Biochemist: What are we starting from?
The target, antibiotic biosynthesis monooxygenase from Oceanidesulfovibrio: MVMSDDAVIVLAMLTFKNGLPREVRDFLPELVAKTRAEAGCIRYVPHLPSENDSKLYFHEEWENATALEKHAASEHLKKFRELAAPHLVDGKSDVTLWRAIA
The starting nanobody: QVQLQESGGGSVQAGGSLTLSCAASGYDSNIFYMGWFRQAPGKENEGVAAIMLLSGDTTYADSVKGRFTISRDNAKDTVYLRMNSLKPEDTAIYYCASGAGTPLKPEDVDYWGQGTQVTVSS

Predicted structure:
């Protein structure tokens, strides 16, 4: 229940209907730069599959739950979601929260 | 997708108390808060209280601080709004809400409940 003081690992997958849209690709550098500047951001790395651009995979680490929650409310993430949502297969990302076991 | 079901509304005299409940069902990995909004006749939709689902941090509108308490039962995916010292100006339709953006901003809400009426008579 109360895991707010523990580091939080996020694995987030976006699947695009027609590959990575240009407007999303063009915004990624701003998203990454602003996100990495947030207090409590330990890691924030988007990935593409090695052979295509049909998915975007974020590997993130945050110092605690509060840091992740502030990121979720950030203007740069809100803008990213607005740009990406029309192009997603399911209309939204698949976000899962993890903690390190070793 | 998430469905929100409110309960606990009703009529009470000024100075009384009510507790609203909001049960969430379904799934959306992108939501980070649950909260309450209200709309009185002729007034804009107003954020009342929110609880962050990971940290448990709470936020309240100034008009309800010290009188209202939001809480969550993690086992039931249910959020409660305990309203004490109710005033006639608290009369409104109360809506459960959830989303990812800034709590207490109606434009950042991803899911709305159907609303439950609270009436406070003098």
């Amino acid at each position: 229940m109360v895991m707010s003081d523990d580091a939080v690992i996020v694995l987030a997958m976006l699947t695009f209907k027609n590959g990575l849209p240009r407007e999303v690709r063009d915004f990624l550098p701003e998203l990454v730069a602003k996100t990495r500047a947030e207090a409590g951001c330990i890691r924030y790395v988007p990935h593409l599959p090695s052979e295509n651009d049909s998915k975007l995979y974020f590997h993130e680490e945050w110092e605690n739950a509060t840091a992740l929650e502030k990121h979720a409310a950030s203007e740069h993430l809100k803008k990213f979601r607005e740009l990406a949502a029309p192009h997603l297969v399911d209309g939204k990302s698949d976000v899962t929260l993890w903690r390190a076991i070793a | 997708q998430v469905q929100l079901q409110e309960s606990g509304g009703g009529s009470v005299q000024a100075g009384g108390s009510l507790t609203l409940s909001c049960a969430a069902s379904g799934y959306d990995s992108n939501i980070f808060y649950m909260g309450w909004f209200r709309q009185a006749p002729g007034k804009e939709n107003e954020g009342v209280a929110a609880i962050m689902l990971l940290s448990g941090d709470t936020t309240y509108a100034d008009s309800v601080k010290g009188r209202f308490t939001i809480s969550r039962d993690n086992a039931k995916d249910t959020v409660y709004l305990r309203m004490n010292s109710l005033k006639p100006e608290d009369t409104a339709i109360y809506y459960c809400a959830s989303g990812a953006g800034t709590p207490l901003k109606p434009e950042d809400v991803d899911y709305w409940g159907q609303g439950t009426q609270v009436t406070v008579s003098s």

Structural biologist: Every structure and outcome here is computed, not measured. Numbering runs sequentially along each chain, not by an antibody scheme. The binder's CDR1 reaches the target's loop at K92 and S93, strand residue V95, and helical L68 and A72. CDR2 sits against the target's E69 and L97, while CDR3 meets K78 and K92. This design is our template, the running best against which each swap is judged.

Biochemist: What does G101H do in the binder's CDR3?

Structural biologist: G101 only grazes the target's A72 and A73. The design ranks far worse, with no reliable placement on the target. There may be no room for a side chain beside that helix.

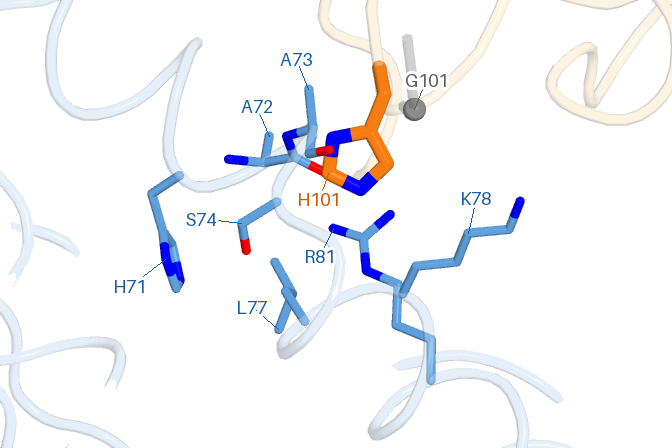
G101H overlaid on the template's pose near target A72 and A73, with the old side chain gray, the new one orange and target residues blue. Each close-up shows one of several predicted models, with close polar atoms joined by dashes; the discussion ignores those that don't recur across predictions.

Biochemist: And N30D, in CDR1?

Structural biologist: N30 hydrogen-bonds to the target's S93, including its backbone. Aspartate ranks worse. It keeps those bonds and adds a salt bridge to target R81, while binder S29 gains a bond to S93's backbone. The contacts don't explain the decline.

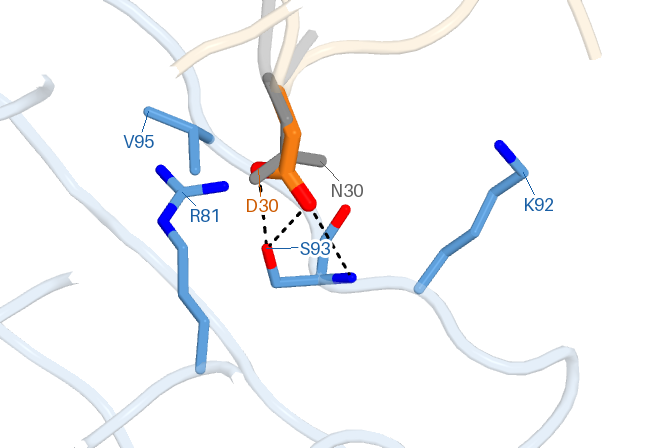
N30D with target R81, K92 and S93.

Biochemist: How about A100W with G101P?

Structural biologist: Both CDR3 residues brush the target's A72 and A73, and A100 also R81. The pair ranks far worse and has no dependable pose. Tryptophan's bulk or proline's rigidity could be responsible.

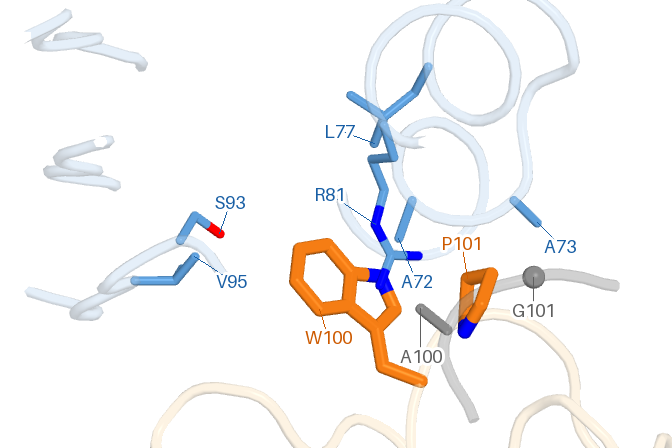
A100W and G101P near target A72, A73 and R81.

Biochemist: What happens with Y27K?

Structural biologist: In CDR1, Y27 makes only slight contact with the target's V95. The ranking is essentially unchanged. Lysine finds no lasting partner, so this position probably contributes little. We keep the template.

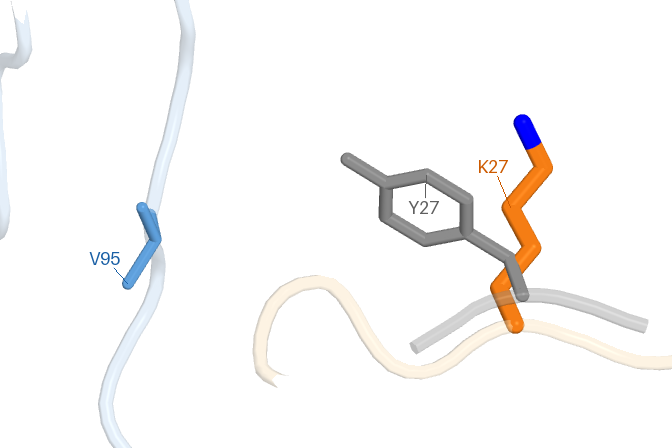
Y27K beside target V95.

Biochemist: Take F32I together with D108G.

Structural biologist: CDR1's F32 rests against the target's L68 and A72, and CDR3's D108 forms a salt bridge with K78. This design ranks far worse. Its pose is uncertain, and with both an aromatic ring and a charge pair removed, neither swap can be singled out.

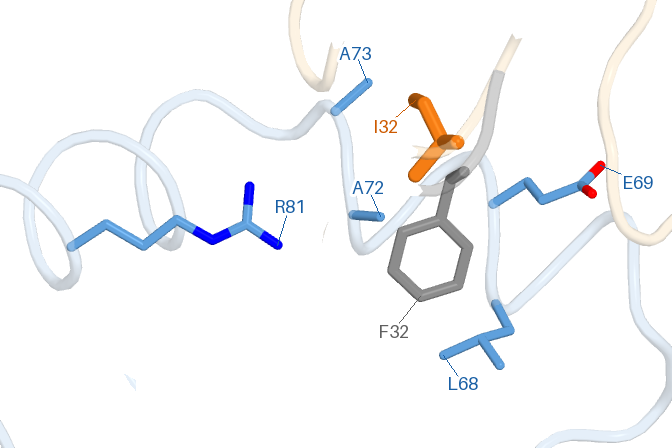
F32I near target L68 and A72.

Biochemist: What about D57G, in CDR2?

Structural biologist: D57 lies near the target's E69, one negative charge beside another. Glycine ranks worse and makes no stable target contact. Relieving that repulsion doesn't explain the result; perhaps aspartate supports the loop's shape.

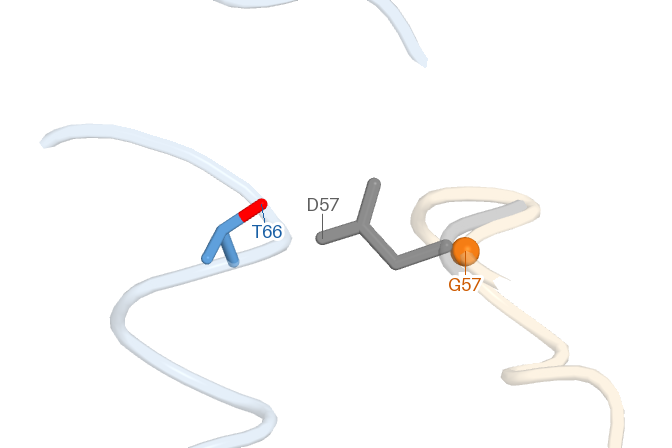
D57G near target T66.

Biochemist: And M52D, in the same loop?

Structural biologist: M52 leans on the target's E69. With aspartate, the design ranks far worse and no clear pose emerges. A carboxylate so close to E69 would plausibly be repelled.

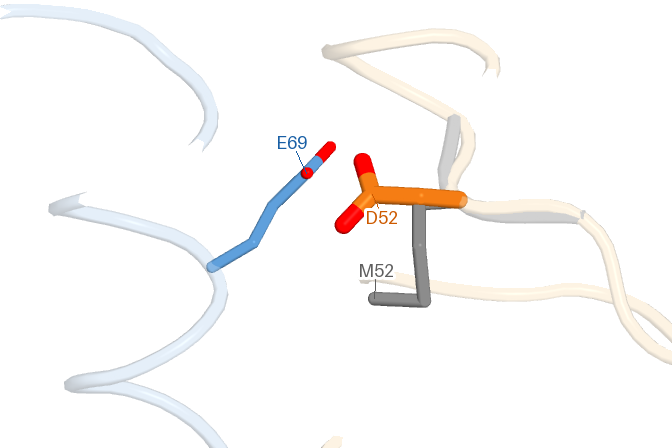
M52D overlaid on the template's pose beside target E69.

Biochemist: Suppose it's M52K, along with A100W.

Structural biologist: That replaces the methionine against target E69 and the alanine skimming A72, A73 and R81. Again it ranks far worse, without a trustworthy pose. Lysine might in principle pair with E69, but the accompanying tryptophan obscures its effect.

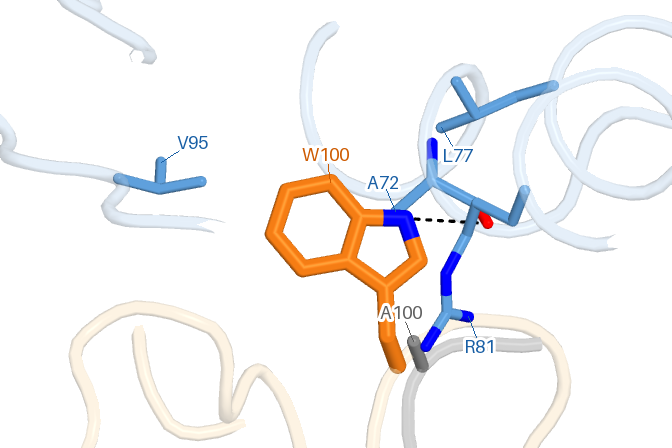
A100W near target A72, L77 and R81.

Biochemist: What do L53F and S55Q do?

Structural biologist: In CDR2, L53 hardly meets the target's E69, whereas S55 hydrogen-bonds to it through both backbone and side chain. Together the swaps rank far worse, leaving the placement unresolved. Either larger residue might crowd the loop around E69.

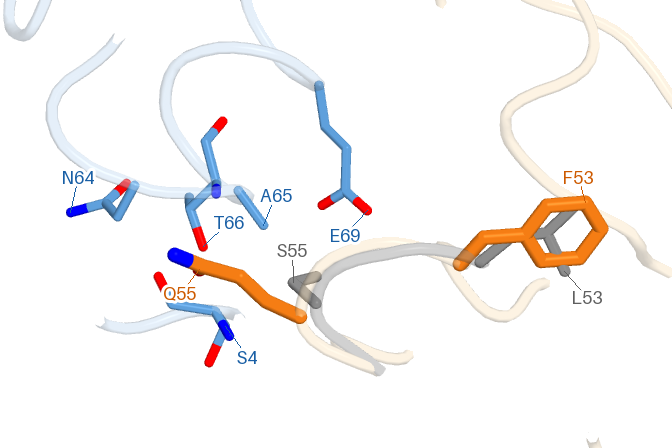
L53F and S55Q overlaid on the template's pose near target A65, T66 and E69.

Biochemist: How does D57K with A100G fare?

Structural biologist: D57 is the acid near target E69, and A100 lightly touches A72, A73 and R81. The combination ranks worse. K57 hydrogen-bonds to target T66, G100 keeps alanine's faint contacts, and binder S29 gains a bond to S93's backbone. Since D57G also lost ground, removing aspartate may be the cost, though A100G could contribute.

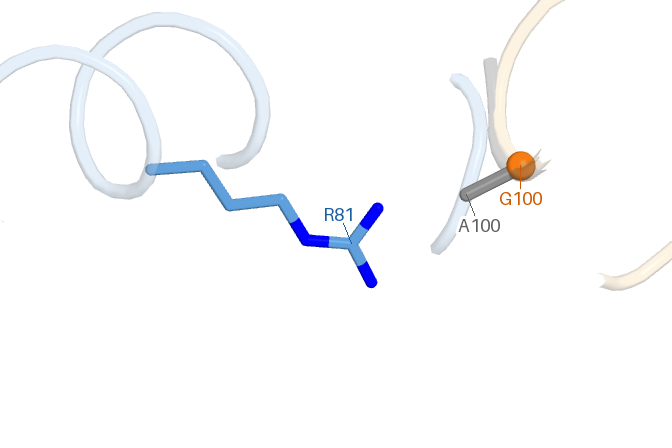
A100G beside target R81.

Biochemist: And G101R?

Structural biologist: This is the glycine skirting the target's A72 and A73. Arginine ranks far worse, with no credible pose. As with histidine, space may be lacking, or the loop may need a backbone shape that favors glycine.

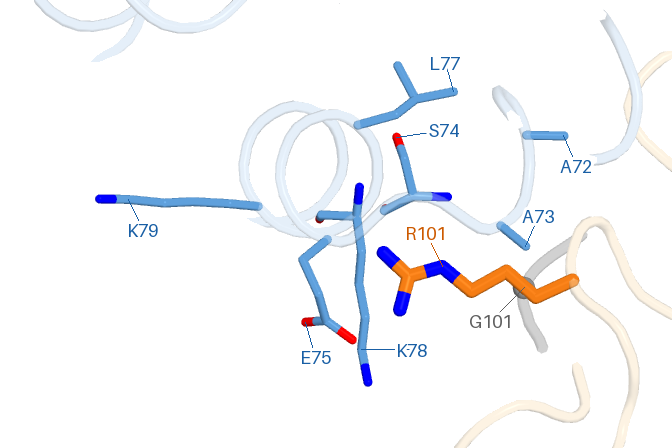
G101R overlaid on the template's pose near target A72, A73 and K78.

Biochemist: What about G101D plus T102E?

Structural biologist: G101 sits lightly against the target's A72 and A73, and T102 just reaches A73. The acidic pair ranks far worse and cannot be placed reliably. That fits a need for glycine at 101, although the glutamate's share is unknown.

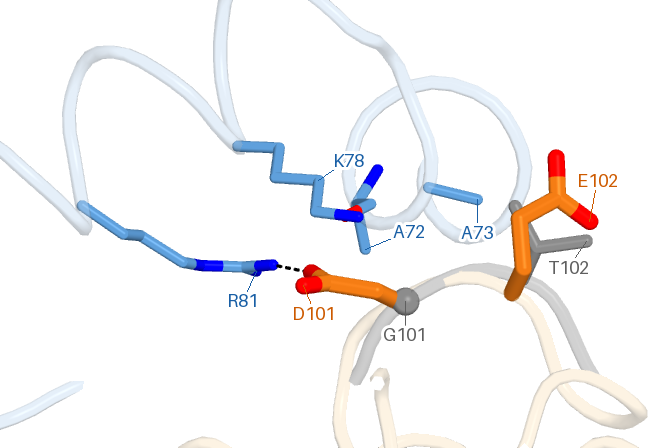
G101D and T102E near target A72, A73, K78 and R81.

Biochemist: Consider A100W with Y111D.

Structural biologist: A100 grazes the target's A72, A73 and R81, while CDR3's Y111 hydrogen-bonds to K92. The design ranks far worse, its pose again uncertain. Tryptophan at 100 recurs in such results, suggesting crowding, but it never appears alone.

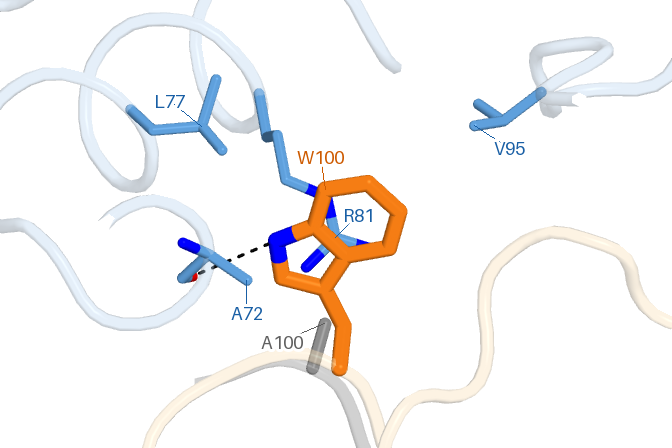
A100W among target A72, R81 and V95.

Biochemist: And F32L by itself?

Structural biologist: F32 is the ring lying against the target's L68 and A72. Leucine ranks worse. It only brushes E69 and A72, and binder D28 stops packing against K92. The broader ring probably covers this nonpolar patch better, consistent with the design containing F32I.

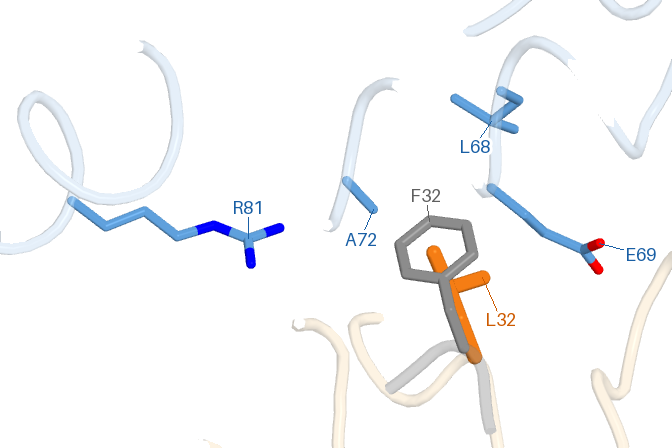
F32L near target L68, E69 and A72.

Biochemist: What comes of S29G with S55T?

Structural biologist: CDR1's S29 nestles against the target's V95 and hydrogen-bonds to its backbone; S55 bonds to E69. These swaps rank far worse, with no settled pose. Losing serine's hold on the strand could matter, but this pair cannot separate the effects.

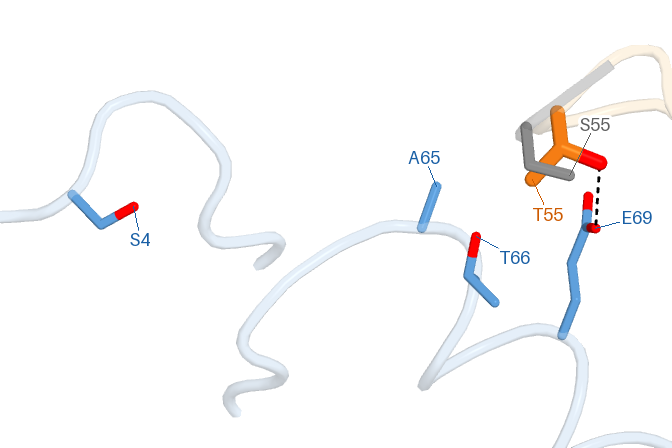
S55T near target A65, T66 and E69.

Biochemist: How about M52G?

Structural biologist: That removes the side chain resting on the target's E69. It ranks better and becomes the template. Glycine scarcely contacts E69, but binder L53 gains a backbone hydrogen bond to it, and S55 now packs against target A65. Freeing space probably lets CDR2 settle onto the helix, without the charge that aspartate or lysine brought.

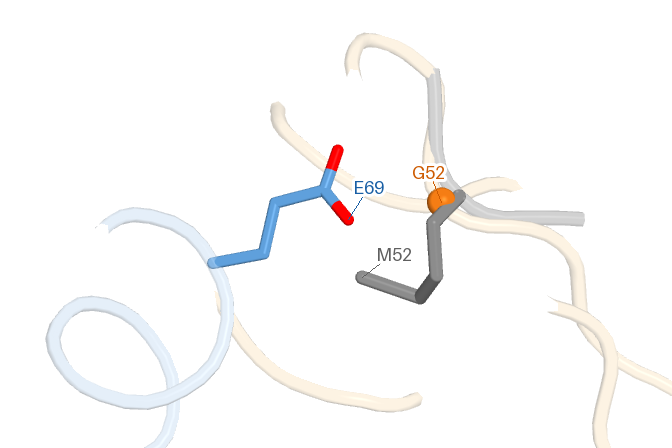
M52G beside target E69.

Biochemist: And S55T with T102I, on that template?

Structural biologist: Here S55 lies against the target's A65 and T66 and bonds to E69, while T102 barely reaches A73. The design ranks better, so both swaps are kept. T55 retains serine's contacts and also packs against E69, and I102 presses on A73. Elsewhere, binder Y33 gains packing with A73, L54 with L68, and A100 with R81. Binder F32 loses its packing against E69, and D57 a hydrogen bond to T66.

Extra nonpolar surface probably improves the fit, though neither swap earns the credit alone. S55T also appeared in a design that ranked far worse, so its effect may depend on context, or S29G may have caused that drop.

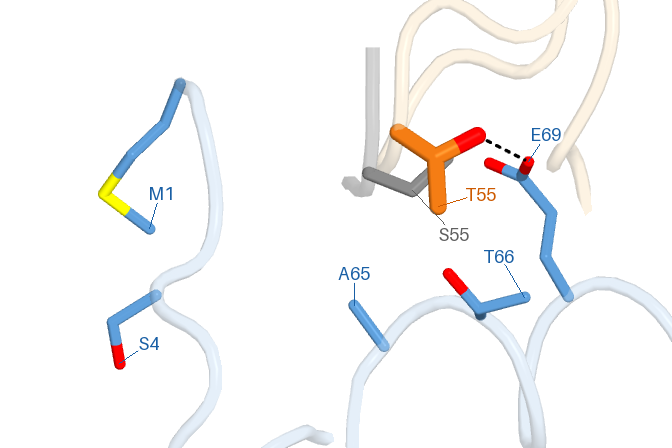
S55T with target A65, T66 and E69.

Biochemist: Which design is best overall?

Structural biologist: The one carrying M52G, S55T and T102I. It ranks better than the start, and its predicted interface is moderately confident.
Its sequence: QVQLQESGGGSVQAGGSLTLSCAASGYDSNIFYMGWFRQAPGKENEGVAAIGLLTGDTTYADSVKGRFTISRDNAKDTVYLRMNSLKPEDTAIYYCASGAGIPLKPEDVDYWGQGTQVTVSS

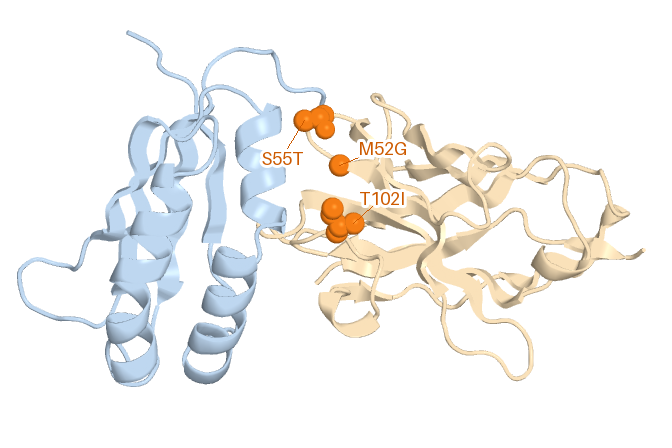
The final complex, with the target pale blue, the binder pale orange and side chains that differ from the start as orange spheres.

Biochemist: So what does this target want from a binder?

Structural biologist: The predictions favor a close fit around the target's E69, with glycine at binder position 52, backbone hydrogen bonds from L53, L54 and T55, and a small hydroxyl side chain at 55. Nonpolar contacts surround it: binder L54 against M3, L68 and L97, the F32 ring against L68 and A72, and Y33 and I102 against A73. The best design also keeps the small polar S29 and N30 bonded to the target's V95 and S93, and acidic D108 paired with K78.

They favor keeping binder G101, D57 and probably a small A100. The swaps to avoid are aspartate at 30 or 52, leucine at 32, and added bulk at 101 or, less certainly, at 100. Charge pairing alone is a poor guide here: adding a salt bridge and removing a like-charge neighbor each give a design that ranks worse.